# Mutating a nanobody against a putative DPANN zinc protease

The starting design is a 121-residue nanobody (VHH): QVQLVETGGGLVQPGGSLRLSCTASGFTINTKIMHWVRQAPGKGLEWLSSILAAFNWISYADSVKGRFTISRDNAKNTLYLQMNSLQPDDTAVYFCAREFAGDDGDDEDYWGQGTQVTVSS

Its target is a putative ATP-dependent zinc protease domain-containing protein from the DPANN group: MGEYKTLNGKILIGLTEKVNIEHDNGKKNVIAKIDTGATKSSIDTNLAAELRLGPVIKSKLVKSAHGSKLRPIIEATIELAGKNIKSEFTLADRDHMKYRILIGQNILRNGFLIDPGK

Co-folded model of the target and the binder:
Amino acid sequence: MGEYKTLNGKILIGLTEKVNIEHDNGKKNVIAKIDTGATKSSIDTNLAAELRLGPVIKSKLVKSAHGSKLRPIIEATIELAGKNIKSEFTLADRDHMKYRILIGQNILRNGFLIDPGK
Amino acid sequence: QVQLVETGGGLVQPGGSLRLSCTASGFTINTKIMHWVRQAPGKGLEWLSSILAAFNWISYADSVKGRFTISRDNAKNTLYLQMNSLQPDDTAVYFCAREFAGDDGDDEDYWGQGTQVTVSS
């Protein structure tokens, strides 16, 4: 059982955290990157396909080196620090990244404080 | 190891059609975000279309919507771009690309060598 400290009603988390992703066959535990610089959260396309997440519910316009392009967005429920959060995630190819899930501001605004020393 | 090879370019008259192919090796395209992009002479890169096949997700730039169709054949690990109603301003080198996410919010791409499409009367 994880125990999380609180400060002023907000849950203290680190720069990485174990999260549980709900899917049709249960929960998948993974380590996610906590990224205060990212407006939106993201899930690796291979992981999302493996867990049969989706469907894609909309597309988000993003900036790129070749102008604006669209990215797919799904809804998913995660458990972060004991709190269940249903939120939007962009799908992105994170195969070469250490963390296949990135937790951004859209989730972090749900009562979390970040302690890099944790 | 990762390689993208575009084929199917050539010379075509205005109003004509071409189908471009992009064969991938070193990875499977089904769960990757794949793009078609072009570069006209003296111009910057222009995004045309994207696909994430595992999620039945396809998108197009407004400039090509209705004229171009992206598709794939997973068994051949090949991406396609069907281009109809071609006009001289569609003249460009056409690339397929595989997109990665960066941790700093920037996307990175792996590119093929490109294939030349020339639309000329």
């Amino acid at each position: 059982m994880g125990e999380y400290k609180t400060l002023n009603g907000k849950i203290l988390i680190g720069l990485t955290e174990k999260v549980n992703i709900e899917h049709d066959n249960g929960k998948k535990n993974v380590i996610a990157k906590i990224d205060t610089g990212a407006t939106k959260s993201s899930i690796d396309t291979n992981l999302a396909a493996e867990l049969r997440l989706g469907p894609v519910i909309k597309s988000k316009l993003v900036k790129s080196a070749h102008g604006s392009k669209l990215r797919p967005i799904i809804e998913a429920t995660i458990e972060l620090a004991g709190k269940n959060i249903k939120s939007e995630f962009t799908l992105a190819d994170r195969d070469h990244m250490k963390y296949r899930i990135l937790i951004g501001q859209n989730i972090l605004r749900n009562g979390f404080l970040i302690d890099p020393g944790k | 190891q990762v390689q993208l090879v575009e084929t199917g370019g050539g010379l075509v008259q205005p109003g004509g059609s071409l189908r471009l192919s992009c064969t991938a090796s070193g990875f499977t395209i089904n769960t990757k975000i794949m793009h078609w992009v072009r570069q006209a002479p003296g111009k910057g890169l222009e995004w045309l279309s994207s696909i994430l096949a595992a999620f039945n997700w396809i998108s197009y730039a407004d400039s090509v919507k209705g004229r171009f169709t992206i598709s794939r054949d997973n068994a051949k690990n090949t991406l396609y771009l069907q281009m109809n109603s071609l006009q001289p301003d569609d003249t460009a080198v056409y690339f397929c690309a595989r997109e990665f996410a960066g941790d700093d919010g920037d996307d990175e791409d792996y590119w093929g060598q490109g294939t030349q499409v020339t639309v000329s009367s």

All structures and changes in binding here are computed, not measured. Numbering runs sequentially along each chain, without an antibody scheme.

The binder's CDR1 lies against target T45 and N46, while CDR2 sets L52, F55 and W57 on a largely hydrophobic surface that includes target V56, L70, P72 and L91. Binder K32 and R98 pair with target D93 and D95, and acidic CDR3 residues meet target K33, K69, R71 and R94. Framework side chains gather around target H66.

## D103L

D103L probably makes no difference to predicted binding. This CDR3 position gives up salt bridges to target K33 and R94 but still rests on M97, suggesting that the bridges add little net benefit. The starting design remains the incumbent.

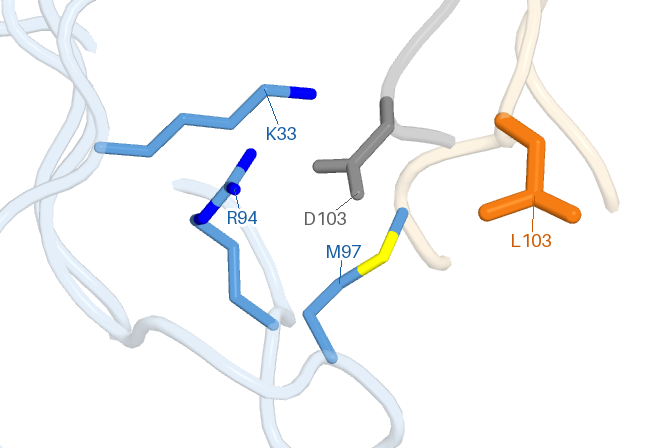
D103L beside target K33, R94 and M97, with the old side chain gray, the new one orange and target residues blue. Only one of the repeated predictions is pictured each time, with dashes for its possible hydrogen bonds; only those that persist from model to model count as bonds in the text.

## D107S

After D107S, the binder is predicted to bind tighter. The CDR3 aspartate bridges to target K69 and R71, whereas serine only grazes them and S64. Binder W47 gains contact with target L70, and binder D103 loses its bridge to target K33. These contacts do not readily explain the gain, though serine may ease repulsion within a very acidic loop. D107S is carried forward.

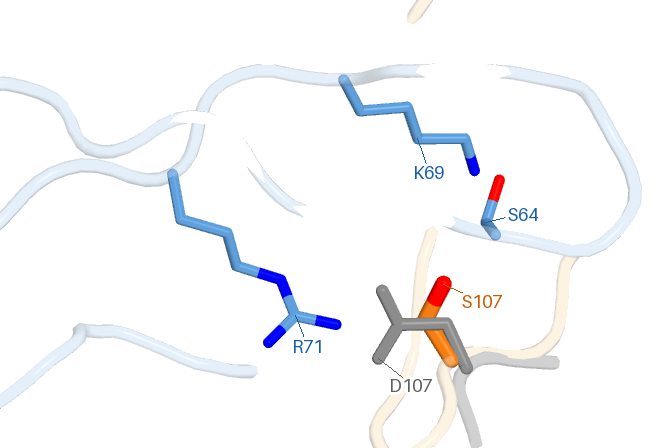
D107S with target S64, K69 and R71.

## F100D

The F100D mutant shows poorer predicted binding. A CDR3 ring lying against target D93 and H96 becomes a carboxylate close to D93, so lost packing and like-charge repulsion are plausible causes. F100 stays.

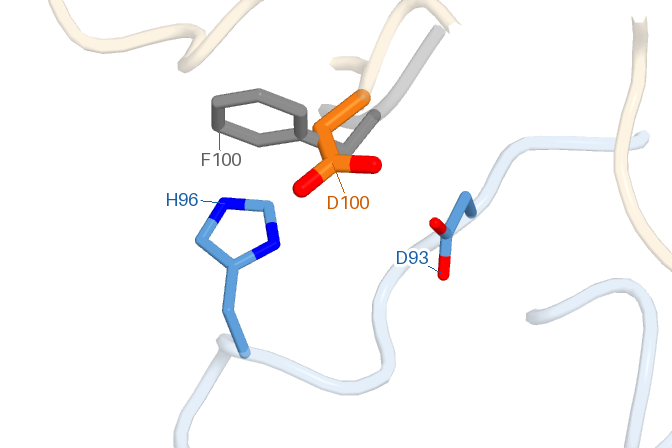
F100D with target D93 and H96.

## A101V

I'd call A101V a predicted winner for binding the target. This CDR3 residue keeps its backbone hydrogen bonds to target D93 and H96, and the larger side chain now touches R94. Valine seems to add packing without disturbing the backbone pairing. It joins the incumbent.

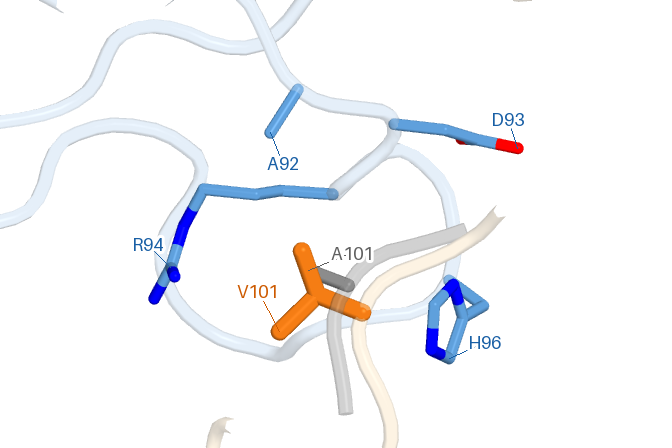
A101V with target A92, D93, R94 and H96.

## D109Y

After D109Y, the binder is expected to match the incumbent in affinity. The CDR3 aspartate only brushes target H66 and K69, and tyrosine only brushes K69, so little is lost or gained. The incumbent is unchanged.

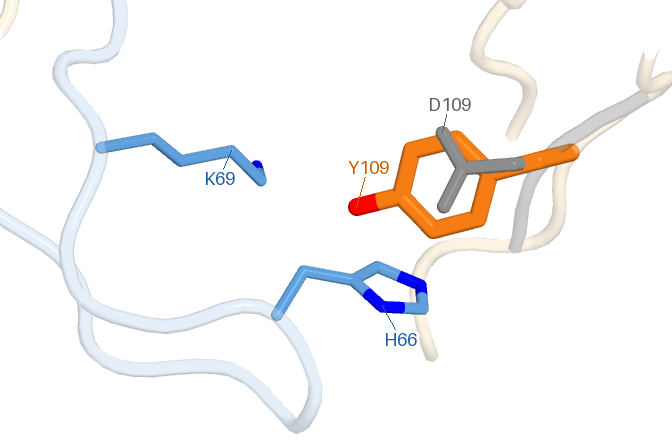
D109Y with target H66 and K69.

## T31A, I33F and V101T

Together, T31A, I33F and V101T are predicted to impair binding. In CDR1, A31 loses the hydrogen bond to target N46, while F33 extends its packing to target R71, L91 and A92. In CDR3, T101 loses the backbone hydrogen bonds to target D93 and H96. The extra packing apparently fails to cover the losses, but no single mutation can be blamed. None is kept.

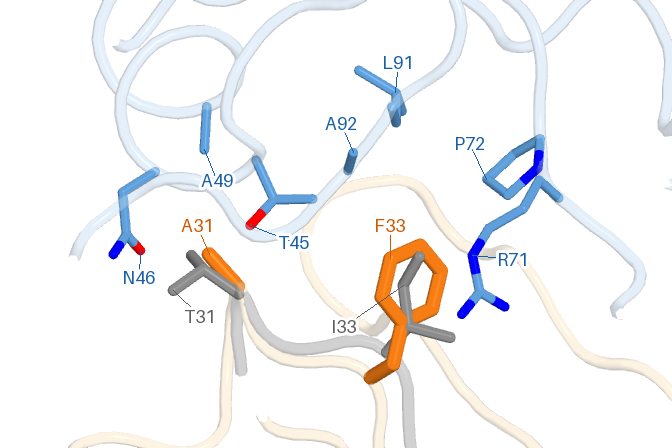
I33F and T31A with target T45, N46, R71, P72, L91 and A92.

## E99D, G105S and D109Y

With E99D, G105S and D109Y, all in CDR3, the binder is expected to bind more tightly. The shorter D99 keeps the salt bridge to target K69 but releases R71. Position 105, previously without a lasting contact, makes a backbone hydrogen bond to target R71. Binder Y109 now lies against target H66 and hydrogen-bonds to K69.

Since D109Y alone is neutral, the gain appears to need at least one of the other mutations, with or without help from the tyrosine. All three are carried forward.

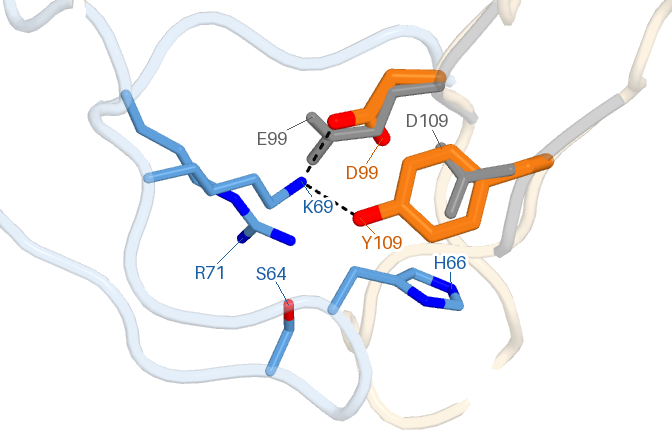
E99D and D109Y with target S64, H66, K69 and R71.

## W57V

The W57V mutant shows weaker modelled binding. The CDR2 tryptophan spans target V56, L70, R71 and P72 and hydrogen-bonds to target S59. Valine retains the hydrophobic partners but reaches neither R71 nor S59 on the target, and is probably too small. W57 stays.

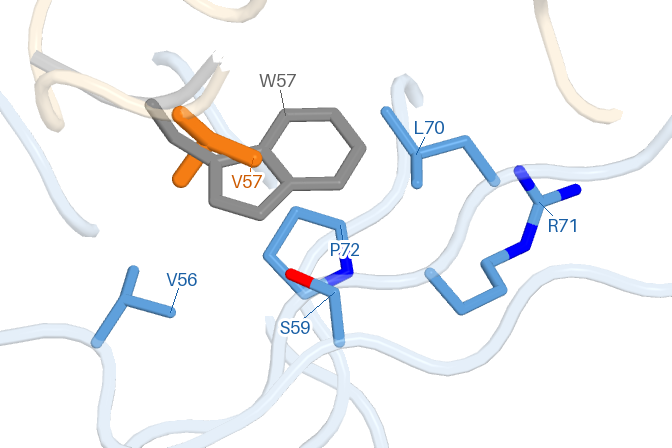
W57V with target V56, S59, L70, R71 and P72.

## W57M

I'd call W57M a loser by a wide margin in predicted binding. Methionine touches target V56, S59 and P72, but gives up L70, R71 and the hydrogen bond. Binder D99 also loses its bridge to target K69. A flexible chain seems a poor substitute for the broad, rigid indole, and the mutant is dropped.

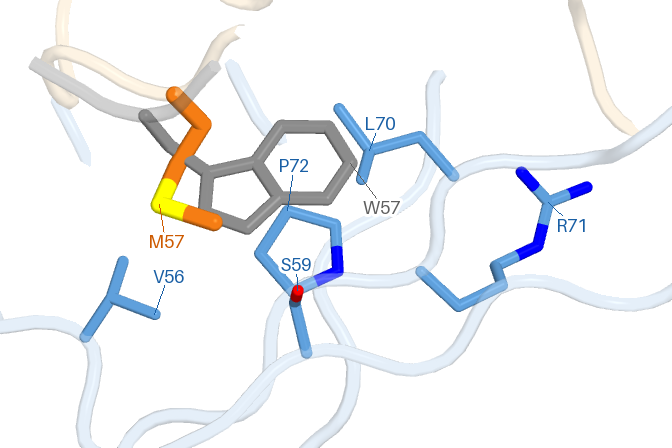
W57M with target V56, S59, L70, R71 and P72.

## D106G, S107D and Y109D

After D106G, S107D and Y109D, the binder is expected to show a large loss in affinity relative to the incumbent. Position 106 has little contact to lose. In the incumbent, S107 now hydrogen-bonds to target K69 and R71, whereas D107 finds no stable partner. Binder D109 bridges to target K69 but leaves H66.

Binder V101 also loses its backbone pairing with target D93, hinting at a wider disturbance of CDR3 that cannot be assigned to one mutation. The incumbent stands.

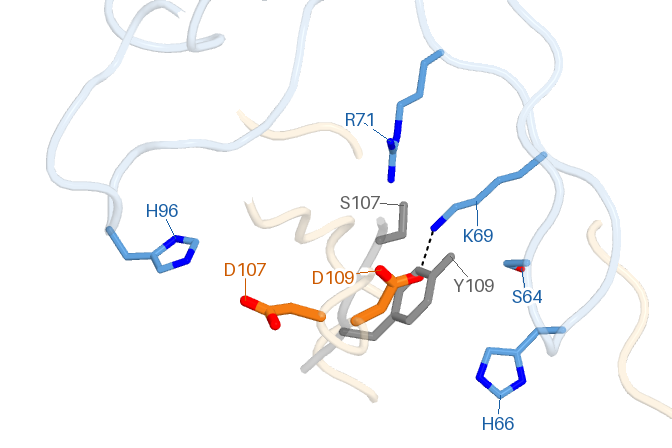
Y109D and S107D with target S64, H66, K69, R71 and H96.

## L52M

L52M is predicted to impair binding severely. Either side chain at this CDR2 position touches target T45 and L91, so the contacts do not explain the result. Leucine's branched shape may simply fit better, and it is retained.

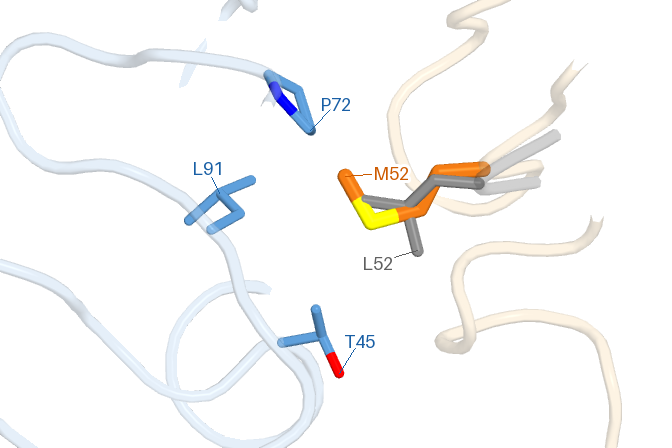
L52M with target T45, P72 and L91.

## F55T

After F55T, the binder is expected to bind far more loosely. The incumbent's CDR2 phenylalanine covers target A48, A49 and L91. The mutant cannot be placed reliably on the target, so its contacts are unknown, but a small polar residue would presumably leave this hydrophobic patch poorly covered. F55 stays.

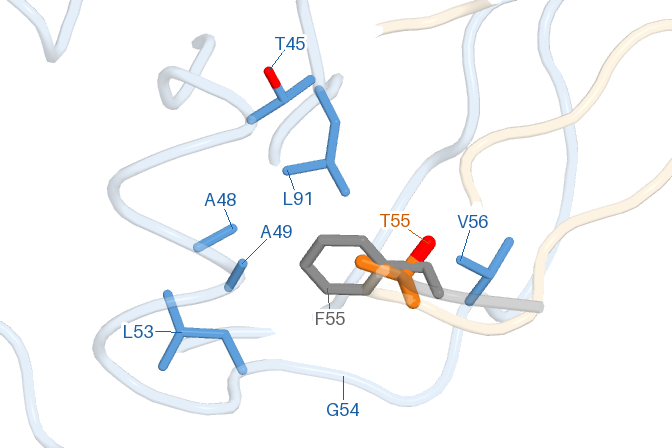
F55T with target A48, A49, V56 and L91.

## K32Y, W57F and V101F

The mutant combining K32Y, W57F and V101F shows much poorer predicted binding. In CDR1, Y32 trades salt bridges with target D93 and D95 for hydrogen bonds to N46 and D95. Binder F57 loses the hydrogen bond to target S59 and contact with R71. Binder F101 keeps its backbone pairing with target D93 but loses A92, which the incumbent's valine now touches, and the bond to H96. Any of these could contribute, and all are discarded.

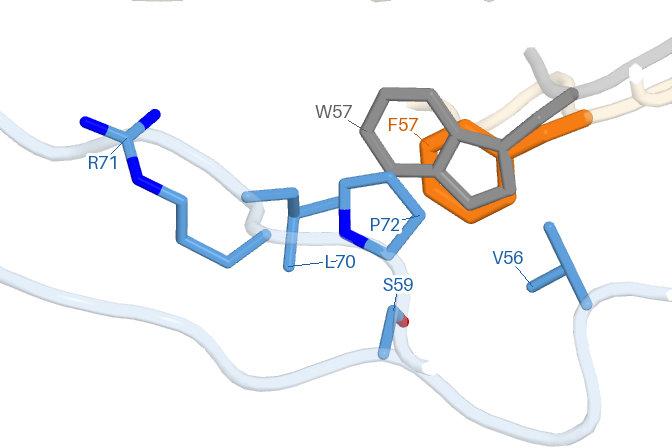
W57F with target V56, S59, L70, R71 and P72.

## K32G

I'd call K32G a heavy loser for modelled binding. Glycine removes the side chain that lies against target D93 and bridges to D93 and D95, and no trustworthy arrangement of the complex emerges. This suggests that the lysine anchors CDR1 on the acidic patch. K32 is kept.

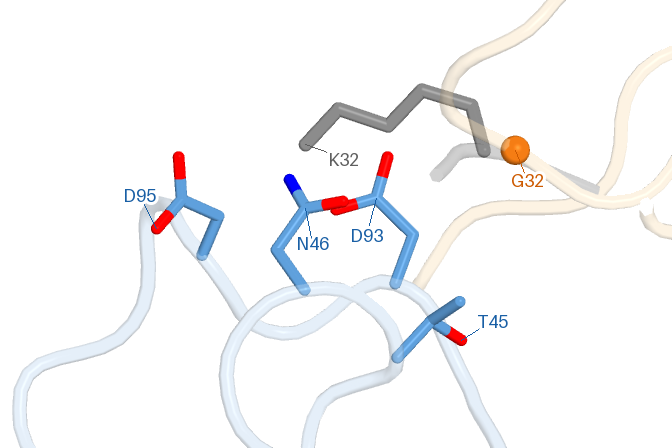
K32G with target T45, N46, D93 and D95.

## S107V

After S107V, the binder is expected to lose affinity relative to the incumbent. Valine has no hydroxyl, and the hydrogen bonds to target K69 and R71 give way to glancing contact. Binder D99 picks up a bridge to target R71, apparently without making up the difference. S107 stays.

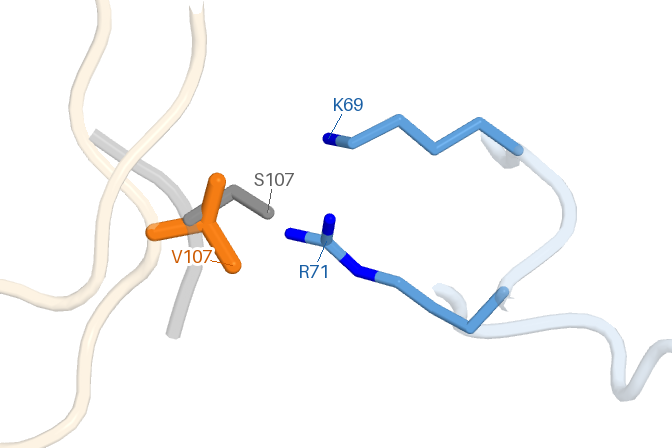
S107V with target K69 and R71.

## R98V

R98V is predicted to weaken binding greatly. The arginine at the base of CDR3 bridges to target D93, which valine cannot do. The mutant's position on the target is too uncertain to read contacts from, but losing that charge pair is a reasonable explanation. R98 is retained.

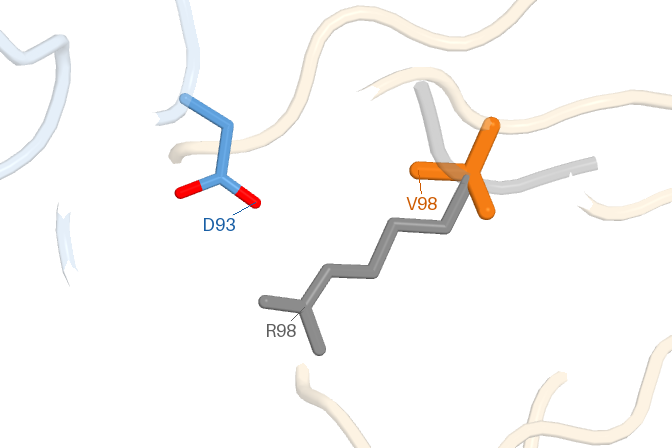
R98V with target D93.

## W57F

After W57F, the binder is predicted to bind more loosely. Phenylalanine sits against target V56, S59, L70 and P72, yet misses R71 and lacks the indole NH for hydrogen bonding. Valine and methionine share these shortcomings, so tryptophan's reach and donor group may both matter. The loss is smaller than with K32Y and V101F added, implying that one or both deepen it. W57 stays.

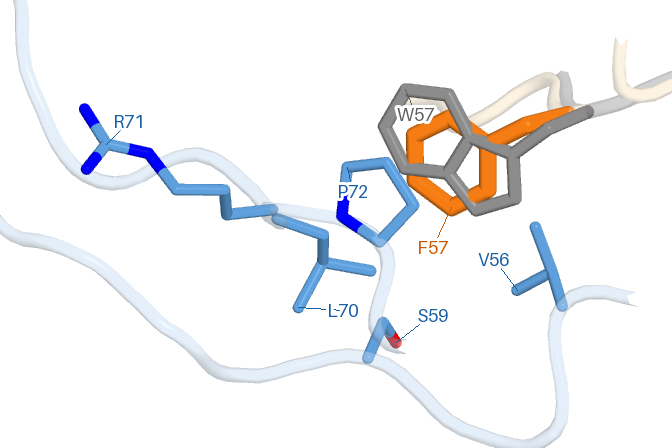
W57F with target V56, S59, L70, R71 and P72.

## S105G, S107D and Y109E

The mutant carrying S105G, S107D and Y109E shows poorer computed binding. Binder G105 loses the backbone hydrogen bond to target R71. Binder D107 and E109 swap hydrogen bonds for salt bridges to target R71 and K69, respectively, and position 109 no longer touches target H66. The individual effects are unresolved, but the new charge pairs seem not to compensate. The incumbent holds.

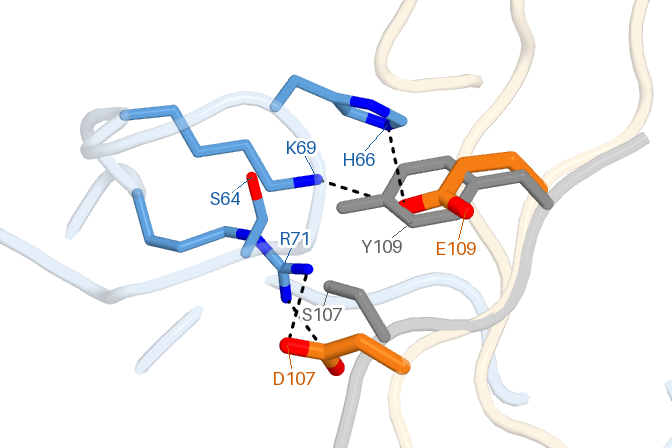
Y109E and S107D with target S64, H66, K69 and R71.

## The design with E99D, A101V, G105S, D107S and D109Y

The best design overall differs from the start only in CDR3 and is predicted to bind far better, with a confidently modelled interface.

Final sequence: QVQLVETGGGLVQPGGSLRLSCTASGFTINTKIMHWVRQAPGKGLEWLSSILAAFNWISYADSVKGRFTISRDNAKNTLYLQMNSLQPDDTAVYFCARDFVGDDSDSEYYWGQGTQVTVSS

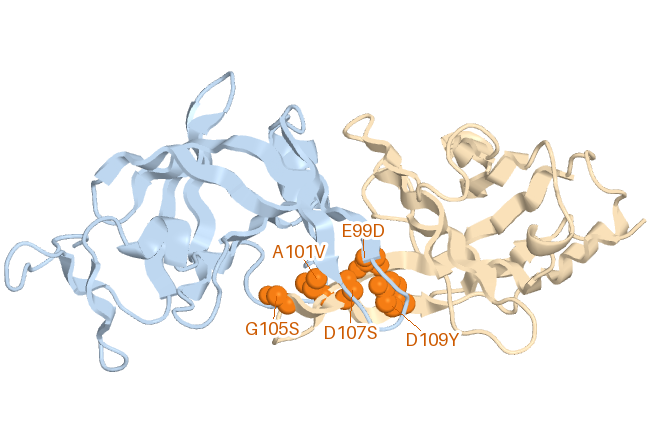
The final complex, with the target pale blue, the binder pale orange and side chains that differ from the start as orange spheres.

## What this target wants

The predictions favor positive side chains at binder K32 and R98, facing the acidic patch at target D93 and D95. Nearby, they prefer aromatic F100 to an acid, and a compact hydrophobic V101 whose backbone pairs with target D93.

In CDR2, shape seems to matter as well as hydrophobicity. The favored residues are leucine at 52 against target T45 and L91, phenylalanine at 55 over target A48, A49 and L91, and tryptophan at 57, reaching target R71 and hydrogen-bonding to target S59.

Around target H66, K69 and R71, the predictions favor binder D99 accompanied by neutral hydrogen-bonding residues: S105, S107 and Y109. Of these, only S107 has a benefit shown in isolation.

The changes to avoid are removing the positive anchors, shrinking the CDR2 aromatics, putting methionine at 52 or 57, and crowding CDR3 with acids merely because the target offers lysine and arginine. On this surface, extra salt bridges do not guarantee better predicted binding.